A loop phenylalanine, with a tryptophan two residues along, marks this site on a putative pre-16S rRNA nuclease from Bacillota. The binder is an antibody Fv. All structures and outcomes here come from computation, not from experiment.

Target sequence: MRILGLDYGSKTIGVAVCDPFGWTAQGIETIERKEENNLVASIARLGEIIDQYKVEKIVLGLPKNMNNTEGERVEKTKQFQNRLIREFDLEVILWDERLSTMGASRALTAADMSAKKQKKVIDKMAAVFILQGYLDCH

Starting design: VH: QITLKESGPTLVKPTQTLTLTCTVSGFVDPRVNDNWIRQPPGKALEWLGVISDDGYLKYNAAFMSRLTITKDNSKNQVVLTMNNMDPVDTATYYCARSDSDRLGIYFEYWGQGTLVTVSS VL: DIQMTQSPSSLSASVGDRVTITCKASQDILHKLAWYQQKPGKAPKLLIYDASTRYTGVPDRFSGSGYGTDFTFTISSLQPEDIATYFCQQYRSPPLTFGQGTKLEIK

The two are predicted to dock like this:
Amino acid sequence: MRILGLDYGSKTIGVAVCDPFGWTAQGIETIERKEENNLVASIARLGEIIDQYKVEKIVLGLPKNMNNTEGERVEKTKQFQNRLIREFDLEVILWDERLSTMGASRALTAADMSAKKQKKVIDKMAAVFILQGYLDCH
Amino acid sequence: QITLKESGPTLVKPTQTLTLTCTVSGFVDPRVNDNWIRQPPGKALEWLGVISDDGYLKYNAAFMSRLTITKDNSKNQVVLTMNNMDPVDTATYYCARSDSDRLGIYFEYWGQGTLVTVSS
Amino acid sequence: DIQMTQSPSSLSASVGDRVTITCKASQDILHKLAWYQQKPGKAPKLLIYDASTRYTGVPDRFSGSGYGTDFTFTISSLQPEDIATYFCQQYRSPPLTFGQGTKLEIK
């Protein structure tokens, strides 16, 4: 079973996929969002990835315990969940991001990389940690 | 109803290459993973490796230098090749299927097994 | 590699007895454990998966329990046809590994 892990942000979507046996998550892409209120291109690209890997389930990171602005992020994440279900007819599980992102940030901060390269790698790594966190408990 | 059957030589000399074929008959579900497992006489089962429905391979690291698993969906066959056979490789060899639309690998369908003896 | 330590290695019991077999993993494997029955000269049969779920067609007398590292397989009332070797298998991480088995005999 291939499972897709998503780190849904206002500017980017980090994408990870697991091996067919659900042992290890791997980052595959960061999708750039030109406009936060327009998902057409992002959904089209996710559709290509879902078809390529024959994805059967999606794990979507959920930002919890945030201020009022981040409360809005939770609602936008739930709206995205509903859009994914409608577009792809797949199970979409919300997963707590707080346990999944700390390791990626610390590892990349120690690396001597450009800020632009760091951001792309960090976004993929966040998706990996979200998906791996789900796999480690399931 | 699905049936798996292993075929190949039952006697192999040391240093020779073993080739076993698992033939699947009956209803063929394309969403399955095919595994090779062996059981030395009086010992625990040993997992050799798996090939997924989309061709992804995972080998047991203890055997991976000698081991090749291939799949031919047009013939409903899964092939095990194991190089440089040794008398300690004497075992009953099984092919087994696991479902690919879930997490984890446990074996719902097994072939009958074939005893391979490695001896001078 | 995750080692699966099974006990006892052999067991003798009477028809109608409750039989208990244990399996210990060297690492946390969650619920990712299966139990098999293997009769002499035959391929294994799946009995239990996800530590406690009976596979389709498996009689109710077979059950499993446990989580993490310690797992138990139980036959609630032993039948003559239950003569076999029983073994566990973990699927938490590769390589997939098996217990050495418990040979069950009837007195």

Binder residues carry HC (heavy chain) or LC (light chain) and are numbered sequentially along each chain. Residues without either label belong to the target. Each variant is built on the running best, initially the starting design.

Variant 1 combines HC S52F, Y56T, K58W and G104I. HC Ser52 and HC Tyr56 lie against Pro20 and Phe21, HC Lys58 meets Trp23, and HC Gly104 forms a backbone hydrogen bond with Phe21. If this variant were made, would it lose grip on the target?

Prediction: Yes, its grip would loosen greatly. No reliable bound arrangement emerges. Crowding around the Phe21 loop is plausible, but no single substitution can be blamed.

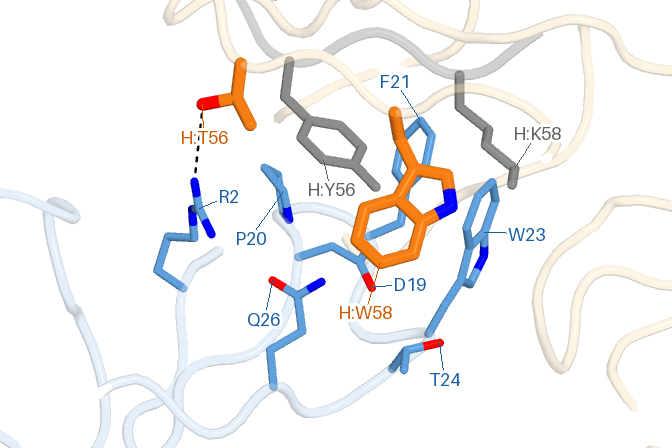
HC Y56T and K58W near Pro20, Phe21 and Trp23, with old side chains gray, new ones orange and target residues blue. Each close-up shows one of several predicted models, with close polar atoms joined by dashes; some don't hold up in repeat predictions, and the text doesn't count them.

Variant 2 pairs HC Y56D with LC S93G. HC Tyr56 covers Asp19, Pro20 and Phe21, while LC Ser93 grazes Trp23. Would this be a step backward?

Prediction: Yes, binding worsens sharply. The model cannot place the binder with confidence. Trading an aromatic ring for a negative charge near Asp19 may both remove packing and add repulsion.

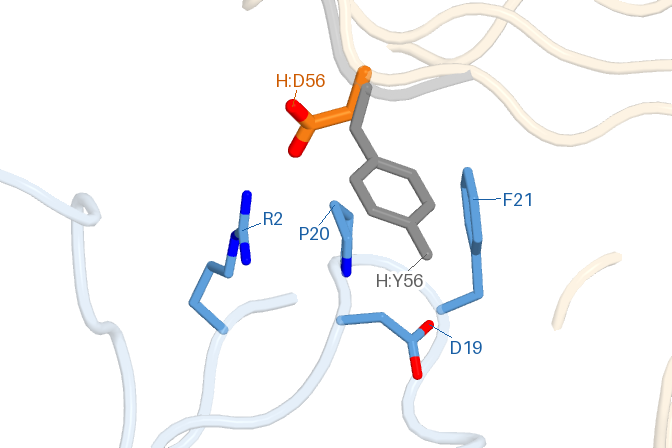
HC Y56D beside Asp19, Pro20 and Phe21, overlaid on the earlier design's pose.

Variant 3 carries HC Y56W and R102W with LC R92F and L96V. The original residues, in order, cover the Phe21 loop, brush Met1, form a salt bridge with Asp136 and contact Trp23. Does it retain, exceed or fall short of the binding of the running best?

Prediction: It falls far short. Its contacts are uncertain, though the bulky new rings may fit poorly, and phenylalanine cannot supply a salt bridge.

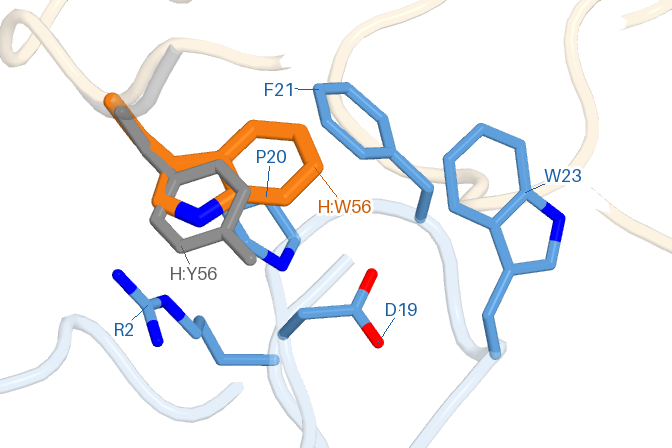
HC Y56W near Pro20 and Phe21, superimposed on the earlier complex.

Variant 4 makes HC L103P and I105L in CDR-H3. HC Leu103 touches Met1, Ile3 and His138, and HC Ile105 rests against Phe21 and Trp23. Claim: this is a better binder than the running best. Agree or disagree?

Prediction: Agree, it is expected to bind better and becomes the running best. HC Leu105 keeps both aromatic partners, but HC Pro103 makes no consistent contact. The HC Arg31 salt bridge to Glu56 and the LC Leu30 contact with Cys137 also disappear. The contacts do not explain the gain.

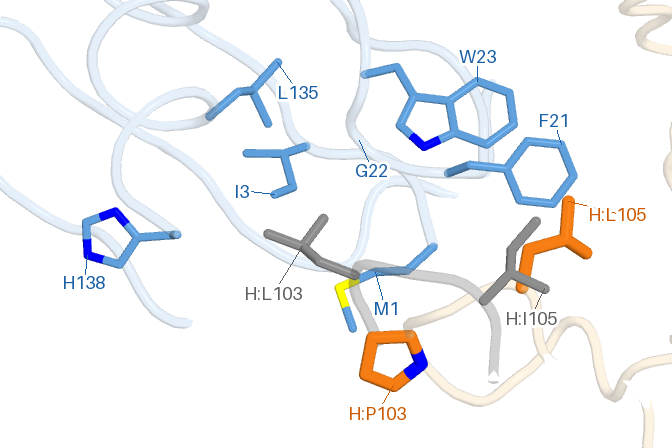
HC L103P and I105L with Met1, Ile3, Phe21, Trp23 and His138.

Variant 5 introduces HC D54K and D101R. In the running best, HC Asp54 only skims Arg2 and Pro20, and HC Asp101 has no stable partner. What does this do to the interaction?

Prediction: It tightens the interaction, and both substitutions are carried forward. HC Arg101 lies against Met1, HC Lys54 lightly touches the target's Lys54 and Glu56, and HC Lys58 gains contact with Phe21. Replacing two acids with bases may suit the surroundings of Glu56, although HC Asp53 now sits near that like charge.

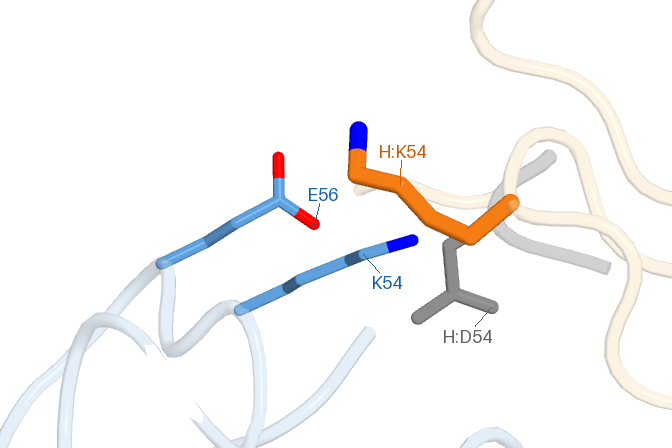
HC D54K near target Lys54 and Glu56, with the old binder laid onto the new pose.

Variant 6 joins HC Y56L to LC L30W, Y91E and L96V. HC Tyr56 contacts Pro20 and Phe21, LC Leu30 now meets Asp136, and the other two graze Trp23. Would this variant lose grip?

Prediction: Yes, by a wide margin, with no dependable bound structure. Losing the tyrosine rings or placing an acid near Trp23 could each contribute.

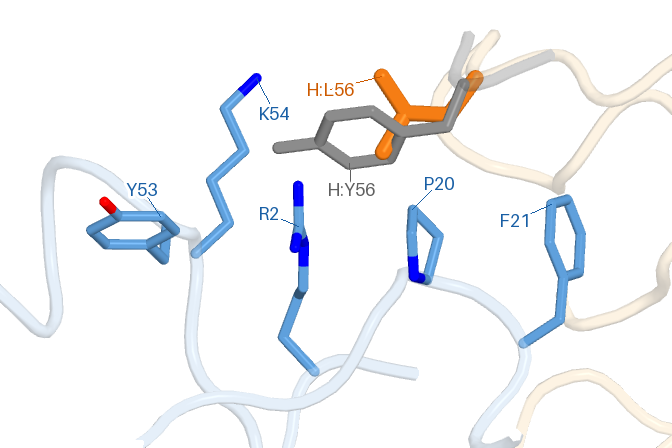
HC Y56L with Arg2, Pro20 and Phe21.

Variant 7 has HC K54Y and LC H31F. HC Lys54 brushes target Lys54 and Glu56, and LC His31 sits against Cys137. Would these substitutions be a step backward?

Prediction: Yes, binding worsens. HC Tyr54 leans on target Lys54 and LC Phe31 reaches Asp136 and Cys137, but HC Tyr56 loses Phe21. Both new rings lie near target acids, where polar or basic side chains may be more suitable.

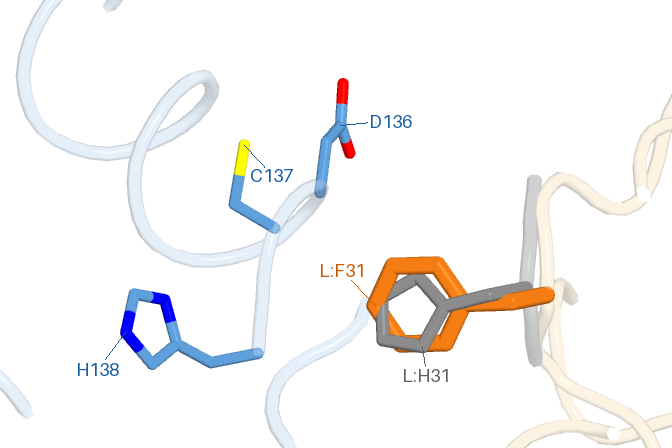
LC H31F beside Asp136, Cys137 and His138.

Variant 8 makes LC L30K, H31F, R92L and S93G. The first two positions touch Asp136 and Cys137, respectively. LC Arg92 now only skims Trp23, Gln132 and Asp136, and LC Ser93 grazes Trp23. Determine whether binding matches, exceeds or falls short of the running best.

Prediction: It falls short. LC Lys30 keeps Asp136, LC Phe31 adds it, and the other two remain marginal. As in variant 7, extra contact from this phenylalanine accompanies a poorer result, perhaps because nonpolar groups poorly complement Asp136.

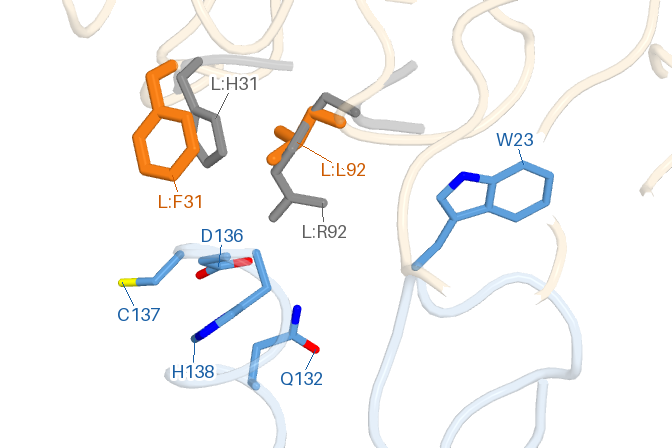
LC H31F and R92L with Trp23, Asp136 and Cys137.

Variant 9 carries LC H31I, Y91T, R92K and S93N. LC His31 contacts Cys137, while the other three sit at the fringe of Trp23. Claim: this variant binds better than the running best. Agree or disagree?

Prediction: Disagree; modelled binding is worse. LC Ile31 keeps Cys137, LC Lys92 forms a salt bridge with Asp136, and HC Gly104 regains its hydrogen bond to Phe21. However, HC Leu105 loses Phe21, and that lost hydrophobic contact may outweigh the polar gains.

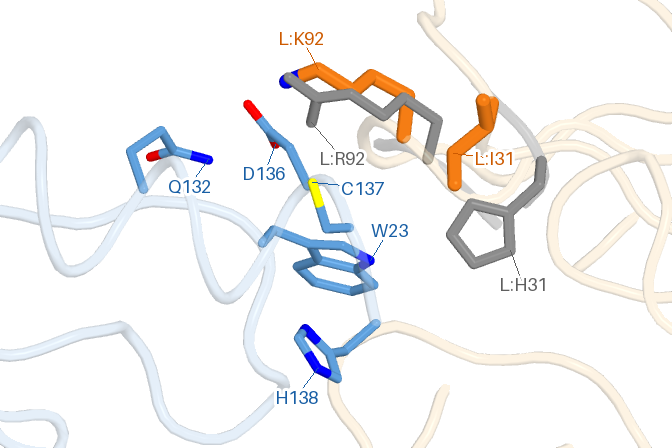
LC R92K and H31I near Trp23, Asp136 and Cys137.

Variant 10 combines HC S52F with LC K32W, S93M and P94F. HC Ser52 meets Phe21, and LC Lys32 hydrogen-bonds to the backbone of Leu135 and His138. LC Ser93 brushes Trp23, and LC Pro94 rests on it. Say what happens to the interaction.

Prediction: It loosens drastically, leaving no trustworthy placement. Tryptophan probably cannot reproduce lysine's bonds at the end of the target helix, and the phenylalanines may crowd the aromatic loop.

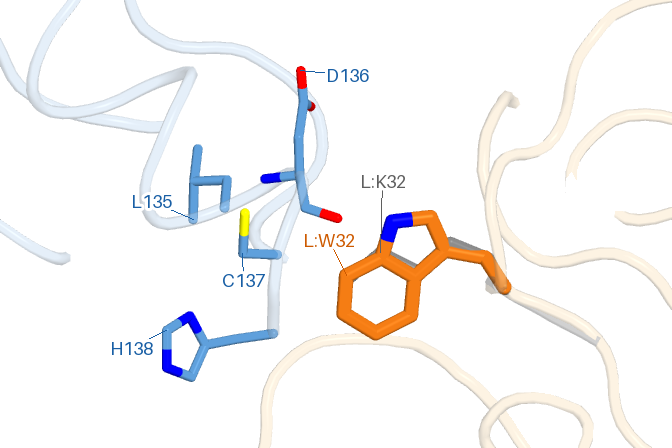
LC K32W near Leu135, Asp136 and His138, overlaid on the earlier pose.

Variant 11 brings HC V50K, S100G and R101K together with LC L30E. HC Val50 contacts Phe21, HC Ser100 and HC Arg101 border Met1, and LC Leu30 touches Asp136. If it were made, would it lose grip?

Prediction: Yes, its grip would be far weaker. The bound geometry is unresolved. A charge against Phe21 and an acid beside Asp136 are both plausible liabilities.

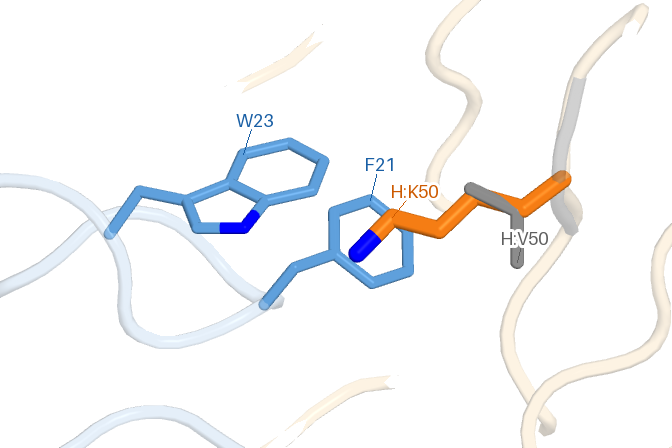
HC V50K with Phe21 and Trp23, superimposed on the earlier complex.

Variant 12 makes HC S52R and R101F, replacing residues that touch Phe21 and Met1, respectively. Would this set the binder back?

Prediction: Yes, binding worsens greatly, and no convincing complex forms in the model. Every variant enlarging HC Ser52 has fared badly, which suggests limited room, although each also carries other substitutions.

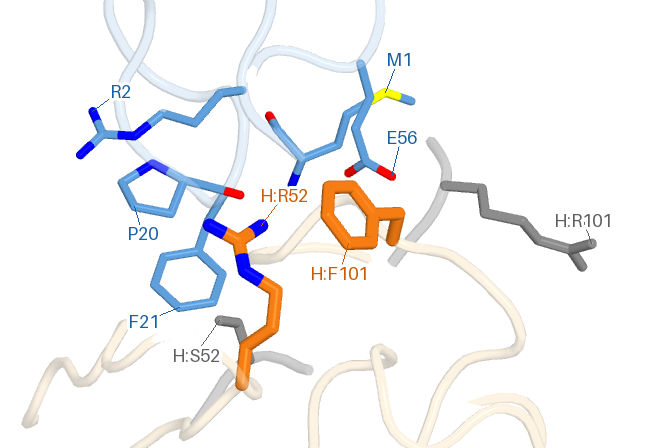
HC R101F and S52R near Met1 and Phe21, laid onto the earlier pose.

Variant 13 has HC L57V and L105I. HC Leu57 just reaches Phe21, while HC Leu105 contacts Phe21 and Trp23. Does it retain, exceed or fall short of the binding of the running best?

Prediction: It roughly retains it, and the running best stands. HC Ile105 touches both rings. HC Pro103 gains Gly22 and HC Gly104 bonds to the Phe21 backbone, while HC Tyr56 loses Phe21. Leucine and isoleucine, alike in size and hydrophobicity, seem interchangeable here.

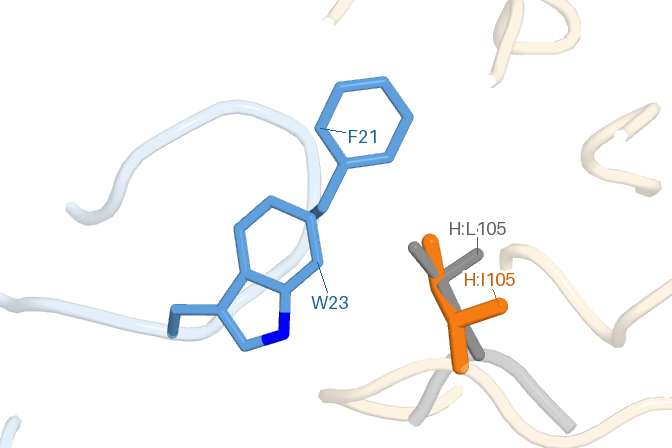
HC L105I against Phe21 and Trp23.

Variant 14 combines HC R101I and L105I with LC H31K and P94V. The outgoing residues contact, in order, Met1, the two aromatic rings, Cys137 and Trp23. Claim: it is the better binder. Agree or disagree?

Prediction: Disagree; it is expected to bind worse. All four positions keep their partners, and LC Lys31 adds a hydrogen bond to the Cys137 backbone. Elsewhere, HC Lys58 loses Trp23, which may contribute to the decline.

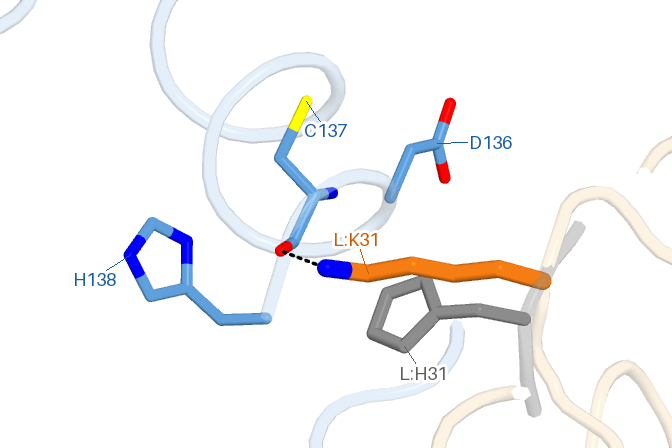
LC H31K beside Asp136, Cys137 and His138.

Variant 15 makes HC K58H, S100A, P103I and L105I. HC Lys58 and HC Leu105 each touch Phe21 and Trp23, HC Ser100 grazes Met1, and HC Pro103 now rests on Leu135. Say what this does to the interaction.

Prediction: It tightens the interaction, giving a new running best. HC Ile103 nestles against Ile3, Tyr134, Leu135 and His138, while the other three positions keep their contacts. Fuller coverage of this largely hydrophobic patch is a likely reason, though no variant isolates that substitution.

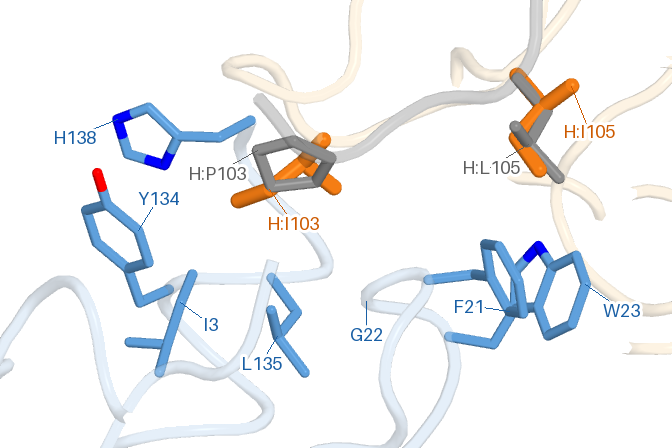
HC P103I and L105I among Ile3, Phe21, Trp23, Tyr134, Leu135 and His138.

Variant 16 pairs HC I105W with LC L96W. HC Ile105 lies against Phe21 and Trp23, and LC Leu96 only skims Trp23. Would this variant lose grip?

Prediction: Yes, its grip would loosen greatly. Both new rings contact Trp23, and HC Trp105 also meets Phe21. However, HC Asn33 loses Phe21 and HC Lys54 loses target Lys54, so the added bulk probably displaces other parts of the interface.

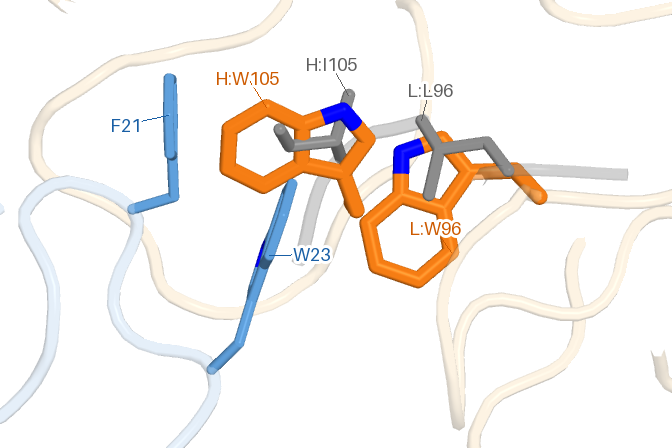
HC I105W and LC L96W with Phe21 and Trp23.

The best design overall is variant 15, predicted to bind far better than the start. It differs from the start by HC D54K, K58H, S100A, D101R and L103I, with HC Ile105 restored and the light chain unchanged.

Final design: VH: QITLKESGPTLVKPTQTLTLTCTVSGFVDPRVNDNWIRQPPGKALEWLGVISDKGYLHYNAAFMSRLTITKDNSKNQVVLTMNNMDPVDTATYYCARSDARRIGIYFEYWGQGTLVTVSS VL: DIQMTQSPSSLSASVGDRVTITCKASQDILHKLAWYQQKPGKAPKLLIYDASTRYTGVPDRFSGSGYGTDFTFTISSLQPEDIATYFCQQYRSPPLTFGQGTKLEIK

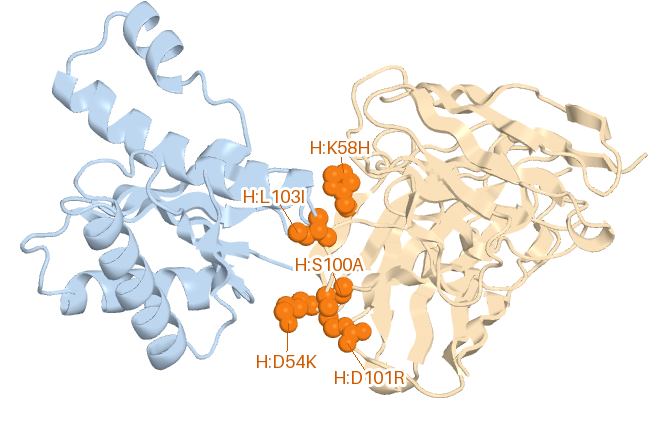
The whole final complex, with the target pale blue, the binder pale orange and side chains that differ from the start as orange spheres.

The predictions favor a close fit around Phe21 and Trp23. Compact HC Asn33, HC Val50 and HC Ser52 border Phe21, HC His58 and a leucine or isoleucine at HC 105 touch both rings, and LC Pro94 meets Trp23. HC Tyr56 covers Pro20, and every variant replacing it fares much worse. At HC 103, the best design uses isoleucine to reach the patch around Ile3 and Leu135.

Around this core, the predictions favor positive side chains: HC Lys54 by Glu56, LC Arg92 by Asp136, and LC Lys32 at the backbone of Leu135 and His138. They disfavor extra bulk at HC 52 and HC 105, a charge at HC 50, and new acids or aromatic rings near Asp136. Because all substitutions come in groups, these preferences are inferred from combinations, and an added contact alone does not ensure better predicted binding.